Nanobody design against an HPt domain-containing protein

The starting design is a 118-residue nanobody (VHH), modelled against a helical surface of an HPt domain-containing protein from Gammaproteobacteria. Every structure and every effect on binding described here is computed, not measured.

Target sequence: MHITYWTTPLHRHNSNNSVLSRIAMPIDTAQLQNLINLLGADMLQRVRQSFLEDSEPKIAQLKHAIAERDFAAIEQLSHSLKSASSNLALTELAAELAQLEAQATAHNDADFQRLYDNIESLYVQSVKALSDYF

Starting nanobody: QVQLVESGGGLVQAGGSLRLSCAASGSIRRFYLMGWYRQAPGKERELVAAIITGSGSTYYADSVKGRFTISRDNAKNTVYLQMNSLKPEDTAVYYCAAFEFLLRPPYWGQGTQVTVSS

Here is the predicted structure of the unmutated complex.
């Protein structure tokens, strides 16, 4: 994975933590602010909690499905995680999951390990970024 | 196109109860989140209660906690808001909203008036 994620435009970043958050920019903060305006911070925190409870076991299941080359499971898990990630404006994580989903649908396993490694790394970064943002 | 139809509004005395219904024209399982908003005259629309469809997790605004309960009936494609111990400040138009994806505009109902007299 190239490091282009880390050069995402700074002008969309929350200024209070700009240096550290700029290095790990897995969240579209403008979209997240729009969600706060519509749902309120308390409801969005519940969406975050639901995401964490749902996503952690699915990330582990995804690793297992890749090791077994279970294309149907990879497709289903990637799709579910992509949707959940998108609902919290985790646009970079959602994009990597979309690639894995597409490759699983095509039965193309050439990039599975590379994509999973990127997904796991972005997941860790995304969880931390969500925690710091709330 | 999904249509949401609210019902159950009306005039009620303070301390009374009402139950709002939001009937969807299709399966509510497709939505990530469904909720009730309200808008009082001269105020911004605010989220009152919501339910996350997958987990069943619920949210309530501080002003209604302990008095309002959101629930759903997937077989009837309907979401409910039970409103107890109503206060004059609960007077508003209540709107049902359904989010298929949070980053896309939700579907809105037309609204139902709730008026709580002192």

Residues are numbered sequentially along each chain, not by an antibody scheme. The nanobody's L33 in CDR1, framework L47, and A50, I52 and Y59 in CDR2 gather around target M43. Its Y32 lies against target V47 and N87, and the backbone of its T58 hydrogen-bonds to target R46. Framework Y37 rests on target L38 and hydrogen-bonds to that residue's backbone. In CDR3, F99 covers target L38 and L39, while L102 and L103 both meet target L35. All mutations are in the nanobody, and each trial is compared with the parent sequence, the best design up to that point.

Trial 1 combines I52A+F101N. I52 sits against target M43, R46 and V47, while F101 in CDR3 only grazes target N87. Predicted binding is much weaker, and the complex cannot be modelled with confidence. Losing the isoleucine's hydrophobic bulk is a plausible cause, but the two mutations cannot be separated.

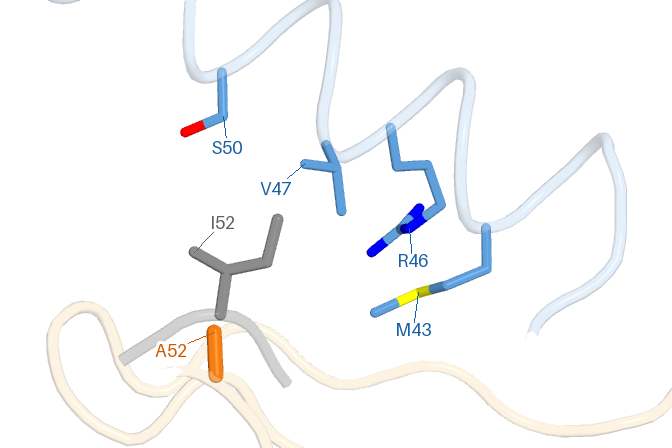
I52A beside target M43, R46 and V47, with the old side chain in gray, the new one in orange and target residues in blue, as in all close-ups. Throughout, dashed lines are the polar contacts of just the one model drawn; the text counts only contacts that most of the models share.

Trial 2, Y32I, replaces the tyrosine lying against target V47 and N87. It is predicted to weaken binding. No reliable placement emerges, so it is only a guess that a shorter side chain, branched close to the backbone, fits this part of CDR1 poorly.

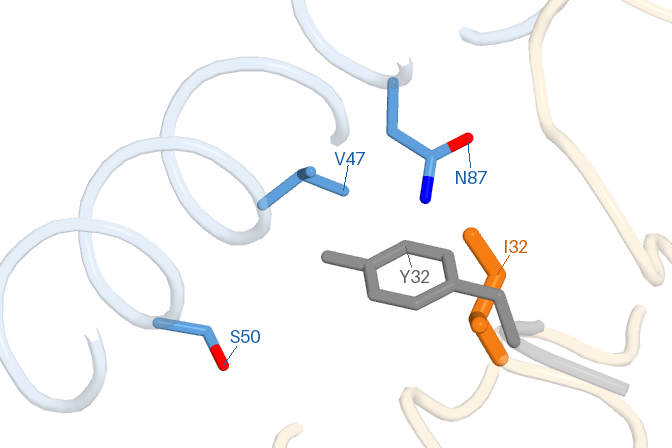
Y32I with target V47, S50 and N87.

In trial 3, Y59Q changes the CDR2 tyrosine that rests on target D42 and M43. Predicted binding is essentially unchanged, and the parent sequence stays. Glutamine keeps those contacts and hydrogen-bonds to target R46, suggesting that a polar side chain of sufficient length can stand in for the ring.

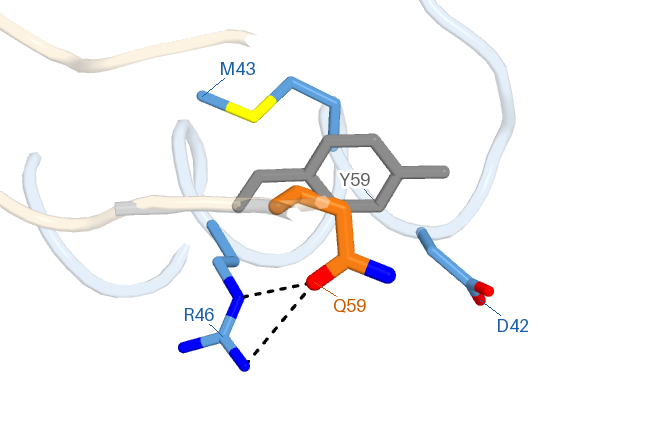
Y59Q next to target D42, M43 and R46.

Trial 4 makes Y59L at the same contact with target D42 and M43. Predicted affinity is lower. Leucine still touches both, and nanobody S57 gains a hydrogen bond to target R46, but nanobody A50 loses target M43. A wholly nonpolar side chain may be a poor match for this charged patch.

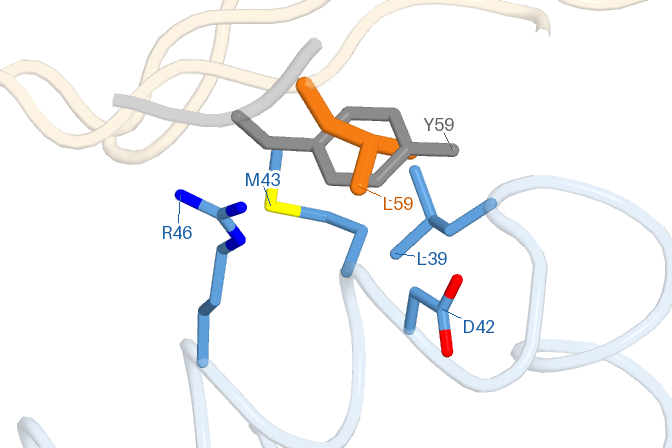
Y59L among target L39, D42, M43 and R46.

Trial 5 is L33E, at a leucine that contacts target L39 and M43. Predicted binding is sharply reduced, with no dependable model of the complex. The likely problem is that a carboxylate must shed water to sit among hydrophobic side chains, which offer nothing to offset its charge.

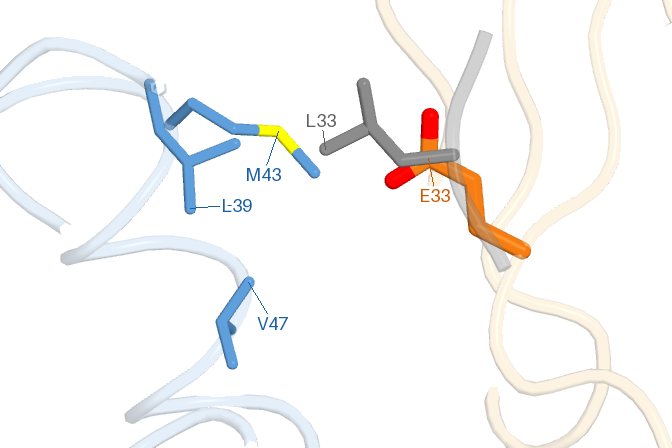
L33E facing target L39, M43 and V47.

Trial 6 introduces F101H, where the phenylalanine makes only glancing contact with target N87. This is predicted to strengthen binding, and F101H enters the parent sequence. Histidine settles against target S86 and N87, probably because a smaller, polar ring suits their hydroxyl and amide groups better than a phenyl ring does.

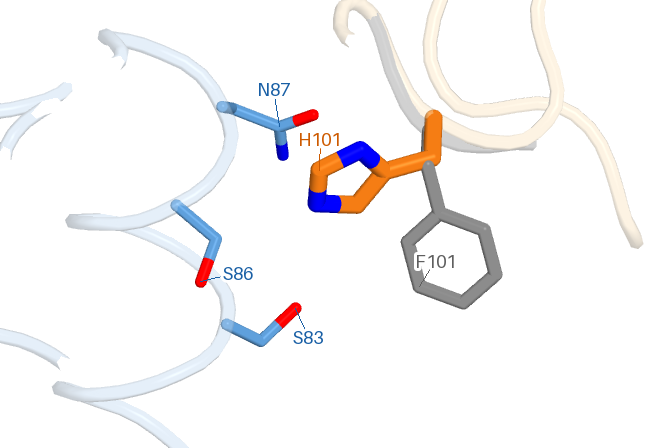
F101H with target S83, S86 and N87.

Trial 7 is Y32R, at a tyrosine that touches target V47 in the updated parent sequence. Predicted affinity is about the same, and the mutation is not kept. Arginine hydrogen-bonds to target S83 and lies along N87, while nanobody H101 loses target S86 and nanobody L102 loses target L39. The gains and losses may cancel.

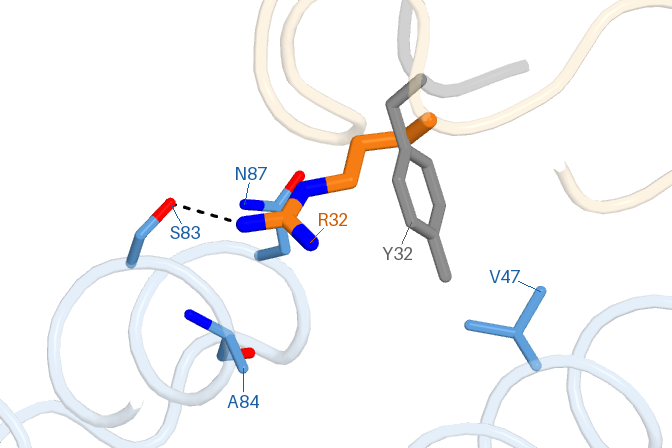
Y32R near target V47, S83, A84 and N87.

Trial 8 pairs I52Y+L102V. I52 contacts target M43 and V47. L102 nestles among target L35, L39, V47 and N87, with a backbone hydrogen bond to N87. The pair is predicted to weaken binding greatly, and the nanobody's position becomes uncertain. Valine may be too short for the leucine's hydrophobic niche, or tyrosine may bury its hydroxyl unfavorably; neither mutation is tested alone.

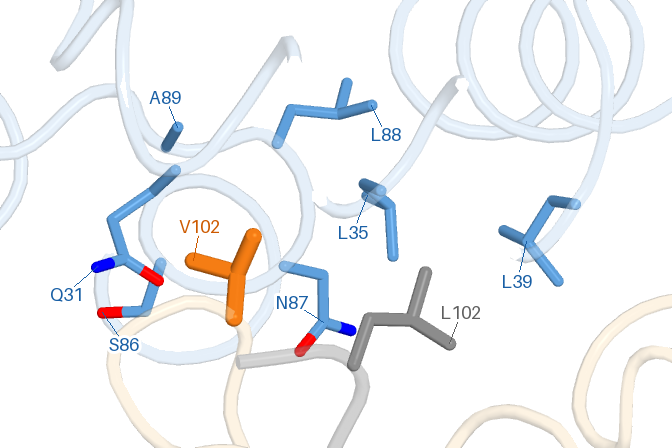
L102V amid target residues including L35, L39, S86 and N87.

Trial 9 makes Y59L+L103P. Here Y59 touches target D42, M43 and R46, and L103 touches target Q31, L35, S86 and A89. Predicted binding is weaker. L59 retains the tyrosine's partners, but P103 reaches only target Q31. Nanobody L47 also loses target M43, and nanobody H101 loses target S86 and N87. Proline may distort CDR3, although Y59L could explain the outcome by itself.

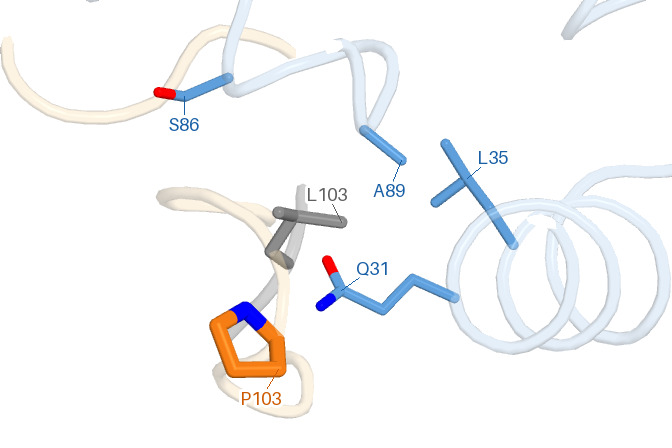
L103P beside target Q31, L35, S86 and A89.

In trial 10, Y32K replaces the tyrosine resting on target V47. Predicted binding is about level with the parent sequence, which is retained. Lysine merely brushes target N87, and nanobody L102 loses target L39. As with arginine, the aromatic contact appears dispensable when a long, flexible side chain takes its place.

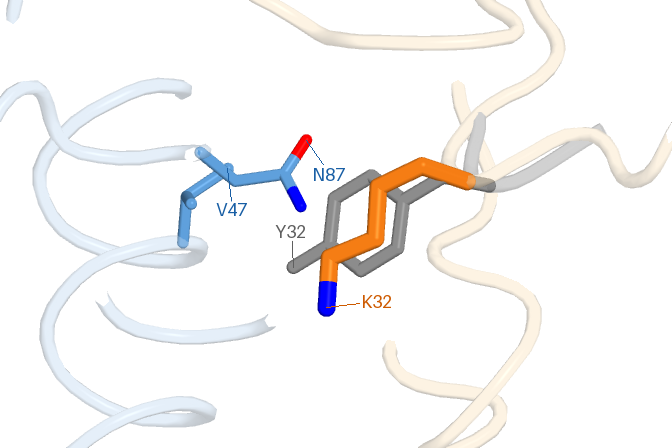
Y32K with target V47 and N87.

Trial 11 applies Y59L alone, now with H101 present, at the tyrosine contacting target D42, M43 and R46. Predicted binding is reduced. Leucine keeps target D42 and M43 but loses R46, and nanobody A50 again parts from target M43. The agreement with trial 4 suggests that leucine is a poor fit with either residue at position 101.

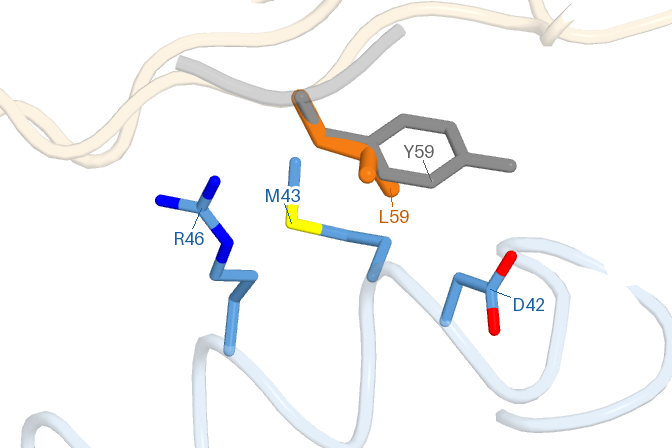
Y59L against target D42, M43 and R46.

Trial 12, L33F, changes a leucine that now contacts target M43. Predicted affinity is far lower. Phenylalanine touches both target L39 and M43, so the contacts do not explain the drop. Together with L33E, the result suggests that this position depends on size and shape as well as hydrophobicity.

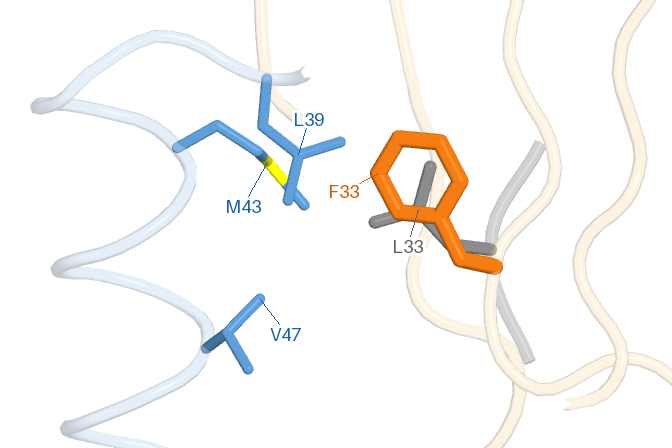
L33F next to target L39, M43 and V47.

Trial 13 makes L103V, at the leucine lying across target Q31, L35, S86 and A89. Predicted binding is effectively unchanged, so the parent sequence stands. Valine reaches only target Q31, which implies that the leucine's other contacts bring little net benefit.

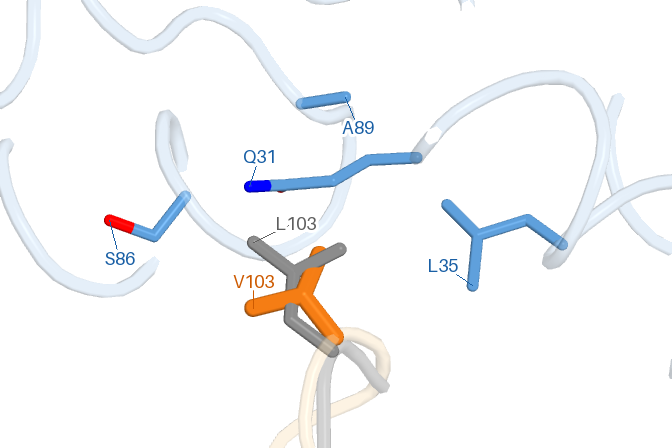
L103V with target Q31, L35, S86 and A89.

Trial 14 combines R29S+I52F. R29 in CDR1 has no consistent contact with the target, while I52 meets target M43 and V47. Predicted binding is stronger, and both mutations are carried forward. F52 spreads over target M43, R46, V47 and S50, and nanobody S57 gains a hydrogen bond to target R46. S29 makes no lasting contact either. Broader coverage of the helix by the ring is a reasonable explanation, but a contribution from R29S cannot be excluded.

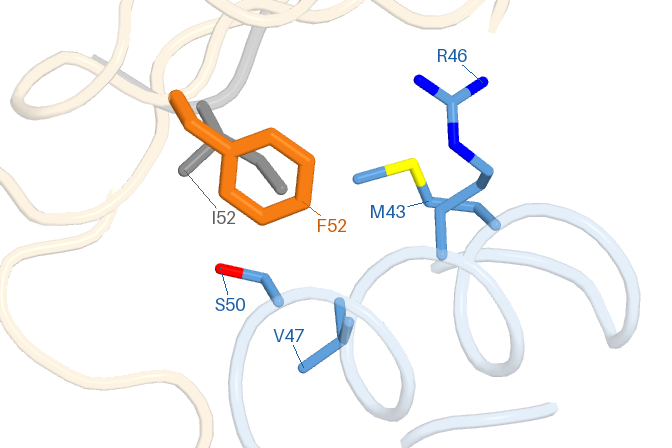
I52F beside target M43, R46, V47 and S50.

Trial 15 is L103S, again at the leucine contacting target Q31, L35, S86 and A89. Predicted affinity is higher, and L103S joins the parent sequence. Serine only skims target Q31, S86 and N87. Elsewhere, nanobody H101 gains a hydrogen bond to the backbone of target S83, and nanobody Y37 and F99 gain contact with target L38 and L39, respectively, though nanobody F52 loses target S50. A small polar residue may let the neighboring parts of the nanobody seat more closely.

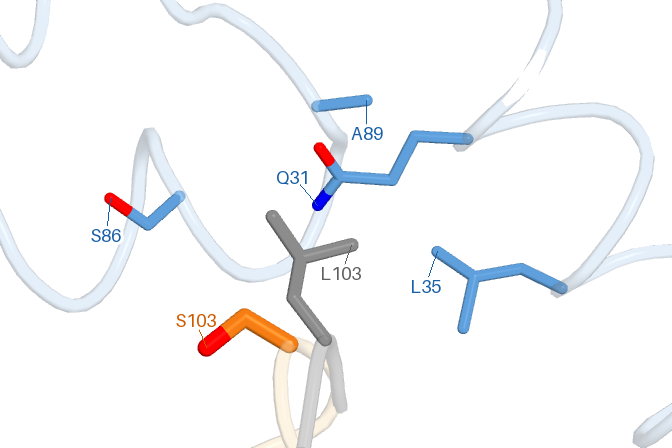
L103S near target Q31, L35, S86 and A89.

In trial 16, Y59N alters the tyrosine on target D42 and M43. The mutation is predicted to weaken binding. Asparagine holds only target M43, and nanobody L47 loses that residue, although nanobody Y32 and L33 pick up target V47 and L39, respectively. Since glutamine is tolerated in trial 3, asparagine may simply be too short.

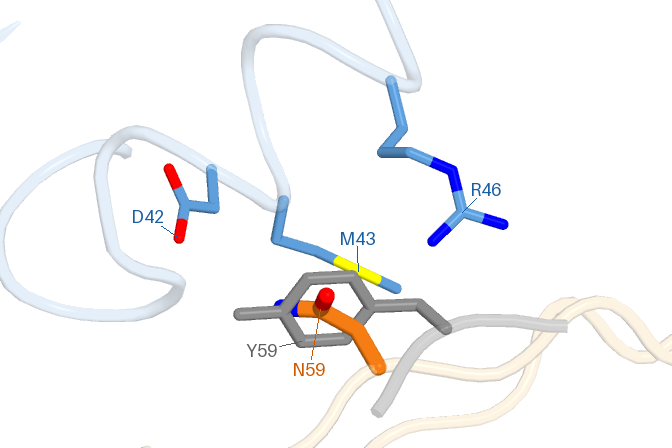
Y59N with target D42, M43 and R46.

Trial 17, Y59F, takes the hydroxyl off the same tyrosine, which lies against target D42 and M43. Predicted binding is much weaker. Phenylalanine keeps the same partners, so the contacts leave this large effect unexplained. A polar tip may matter beside target D42 and R46, even though the models show no hydrogen bond from the tyrosine to the target.

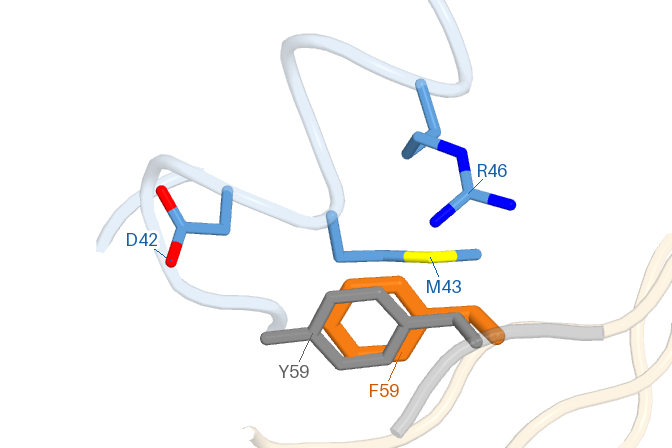
Y59F facing target D42, M43 and R46.

Trial 18 pairs Y32T+S103R. Y32 now rests on target N87, and S103 lightly touches target Q31, S86 and N87. Predicted binding is greatly reduced. T32 scarcely reaches target N87, while R103 forms a salt bridge with target D28 and lies against Q31. The nanobody shifts: its F52 gains target N87 and its Y59 gains target R46 and V47, but its L33 and F52 leave target M43 and its S57 loses the hydrogen bond to target R46. The salt bridge apparently fails to repay that disruption, and either mutation could be responsible.

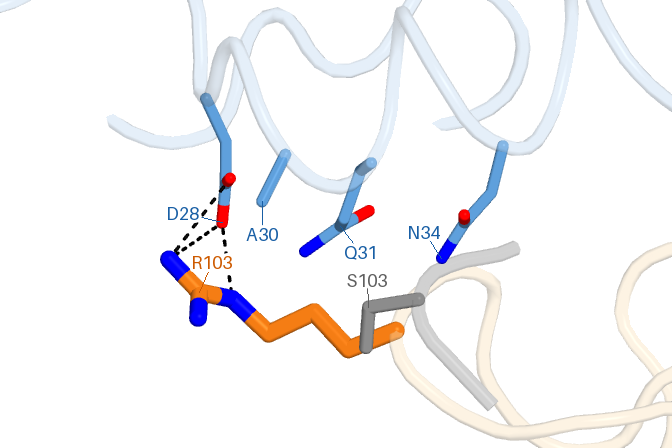
S103R near target D28, A30, Q31 and N34, with the old nanobody superimposed on the new pose.

The best design overall is the one from trial 15, carrying R29S+I52F+F101H+L103S. Its predicted binding is much stronger than that of the starting design, and its interface is modelled with confidence.

Final nanobody: QVQLVESGGGLVQAGGSLRLSCAASGSISRFYLMGWYRQAPGKERELVAAIFTGSGSTYYADSVKGRFTISRDNAKNTVYLQMNSLKPEDTAVYYCAAFEHLSRPPYWGQGTQVTVSS

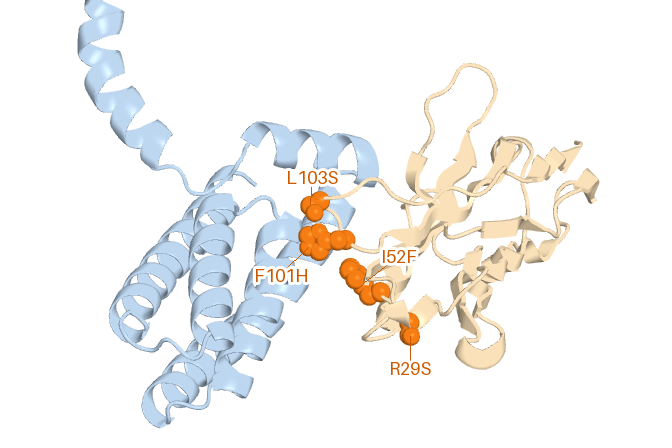
The whole final complex, with the target in pale blue, the nanobody in pale orange and the side chains that differ from the start as orange spheres.

The predictions favor a binder that covers the hydrophobic patch of target L35, L38, L39, M43 and V47 with well-fitted nonpolar side chains. Nanobody L33, L47, A50, F52 and Y59 surround target M43, nanobody Y37 and F99 cover target L38, and nanobody L102 bridges target L35, L39, V47 and N87. Position 33 strongly favors leucine over glutamate or phenylalanine. Phenylalanine at 52 and leucine at 102 are the best-supported choices, though that evidence comes only from paired mutations.

Around this patch, the predictions favor polar groups. Histidine at nanobody position 101 hydrogen-bonds to target S83 and N87 in the final model, as nanobody S57 does to target R46. Position 59 appears to need both reach and a polar end, supplied by tyrosine or glutamine but not by leucine, asparagine or phenylalanine. Position 103 does best with a small serine, despite its sparse contacts, and position 32 accepts tyrosine, arginine or lysine but disfavors isoleucine. The predictions argue against putting charge or extra bulk at position 33, removing the polar tip at 59, and gaining a peripheral salt bridge at the expense of the packing around target M43.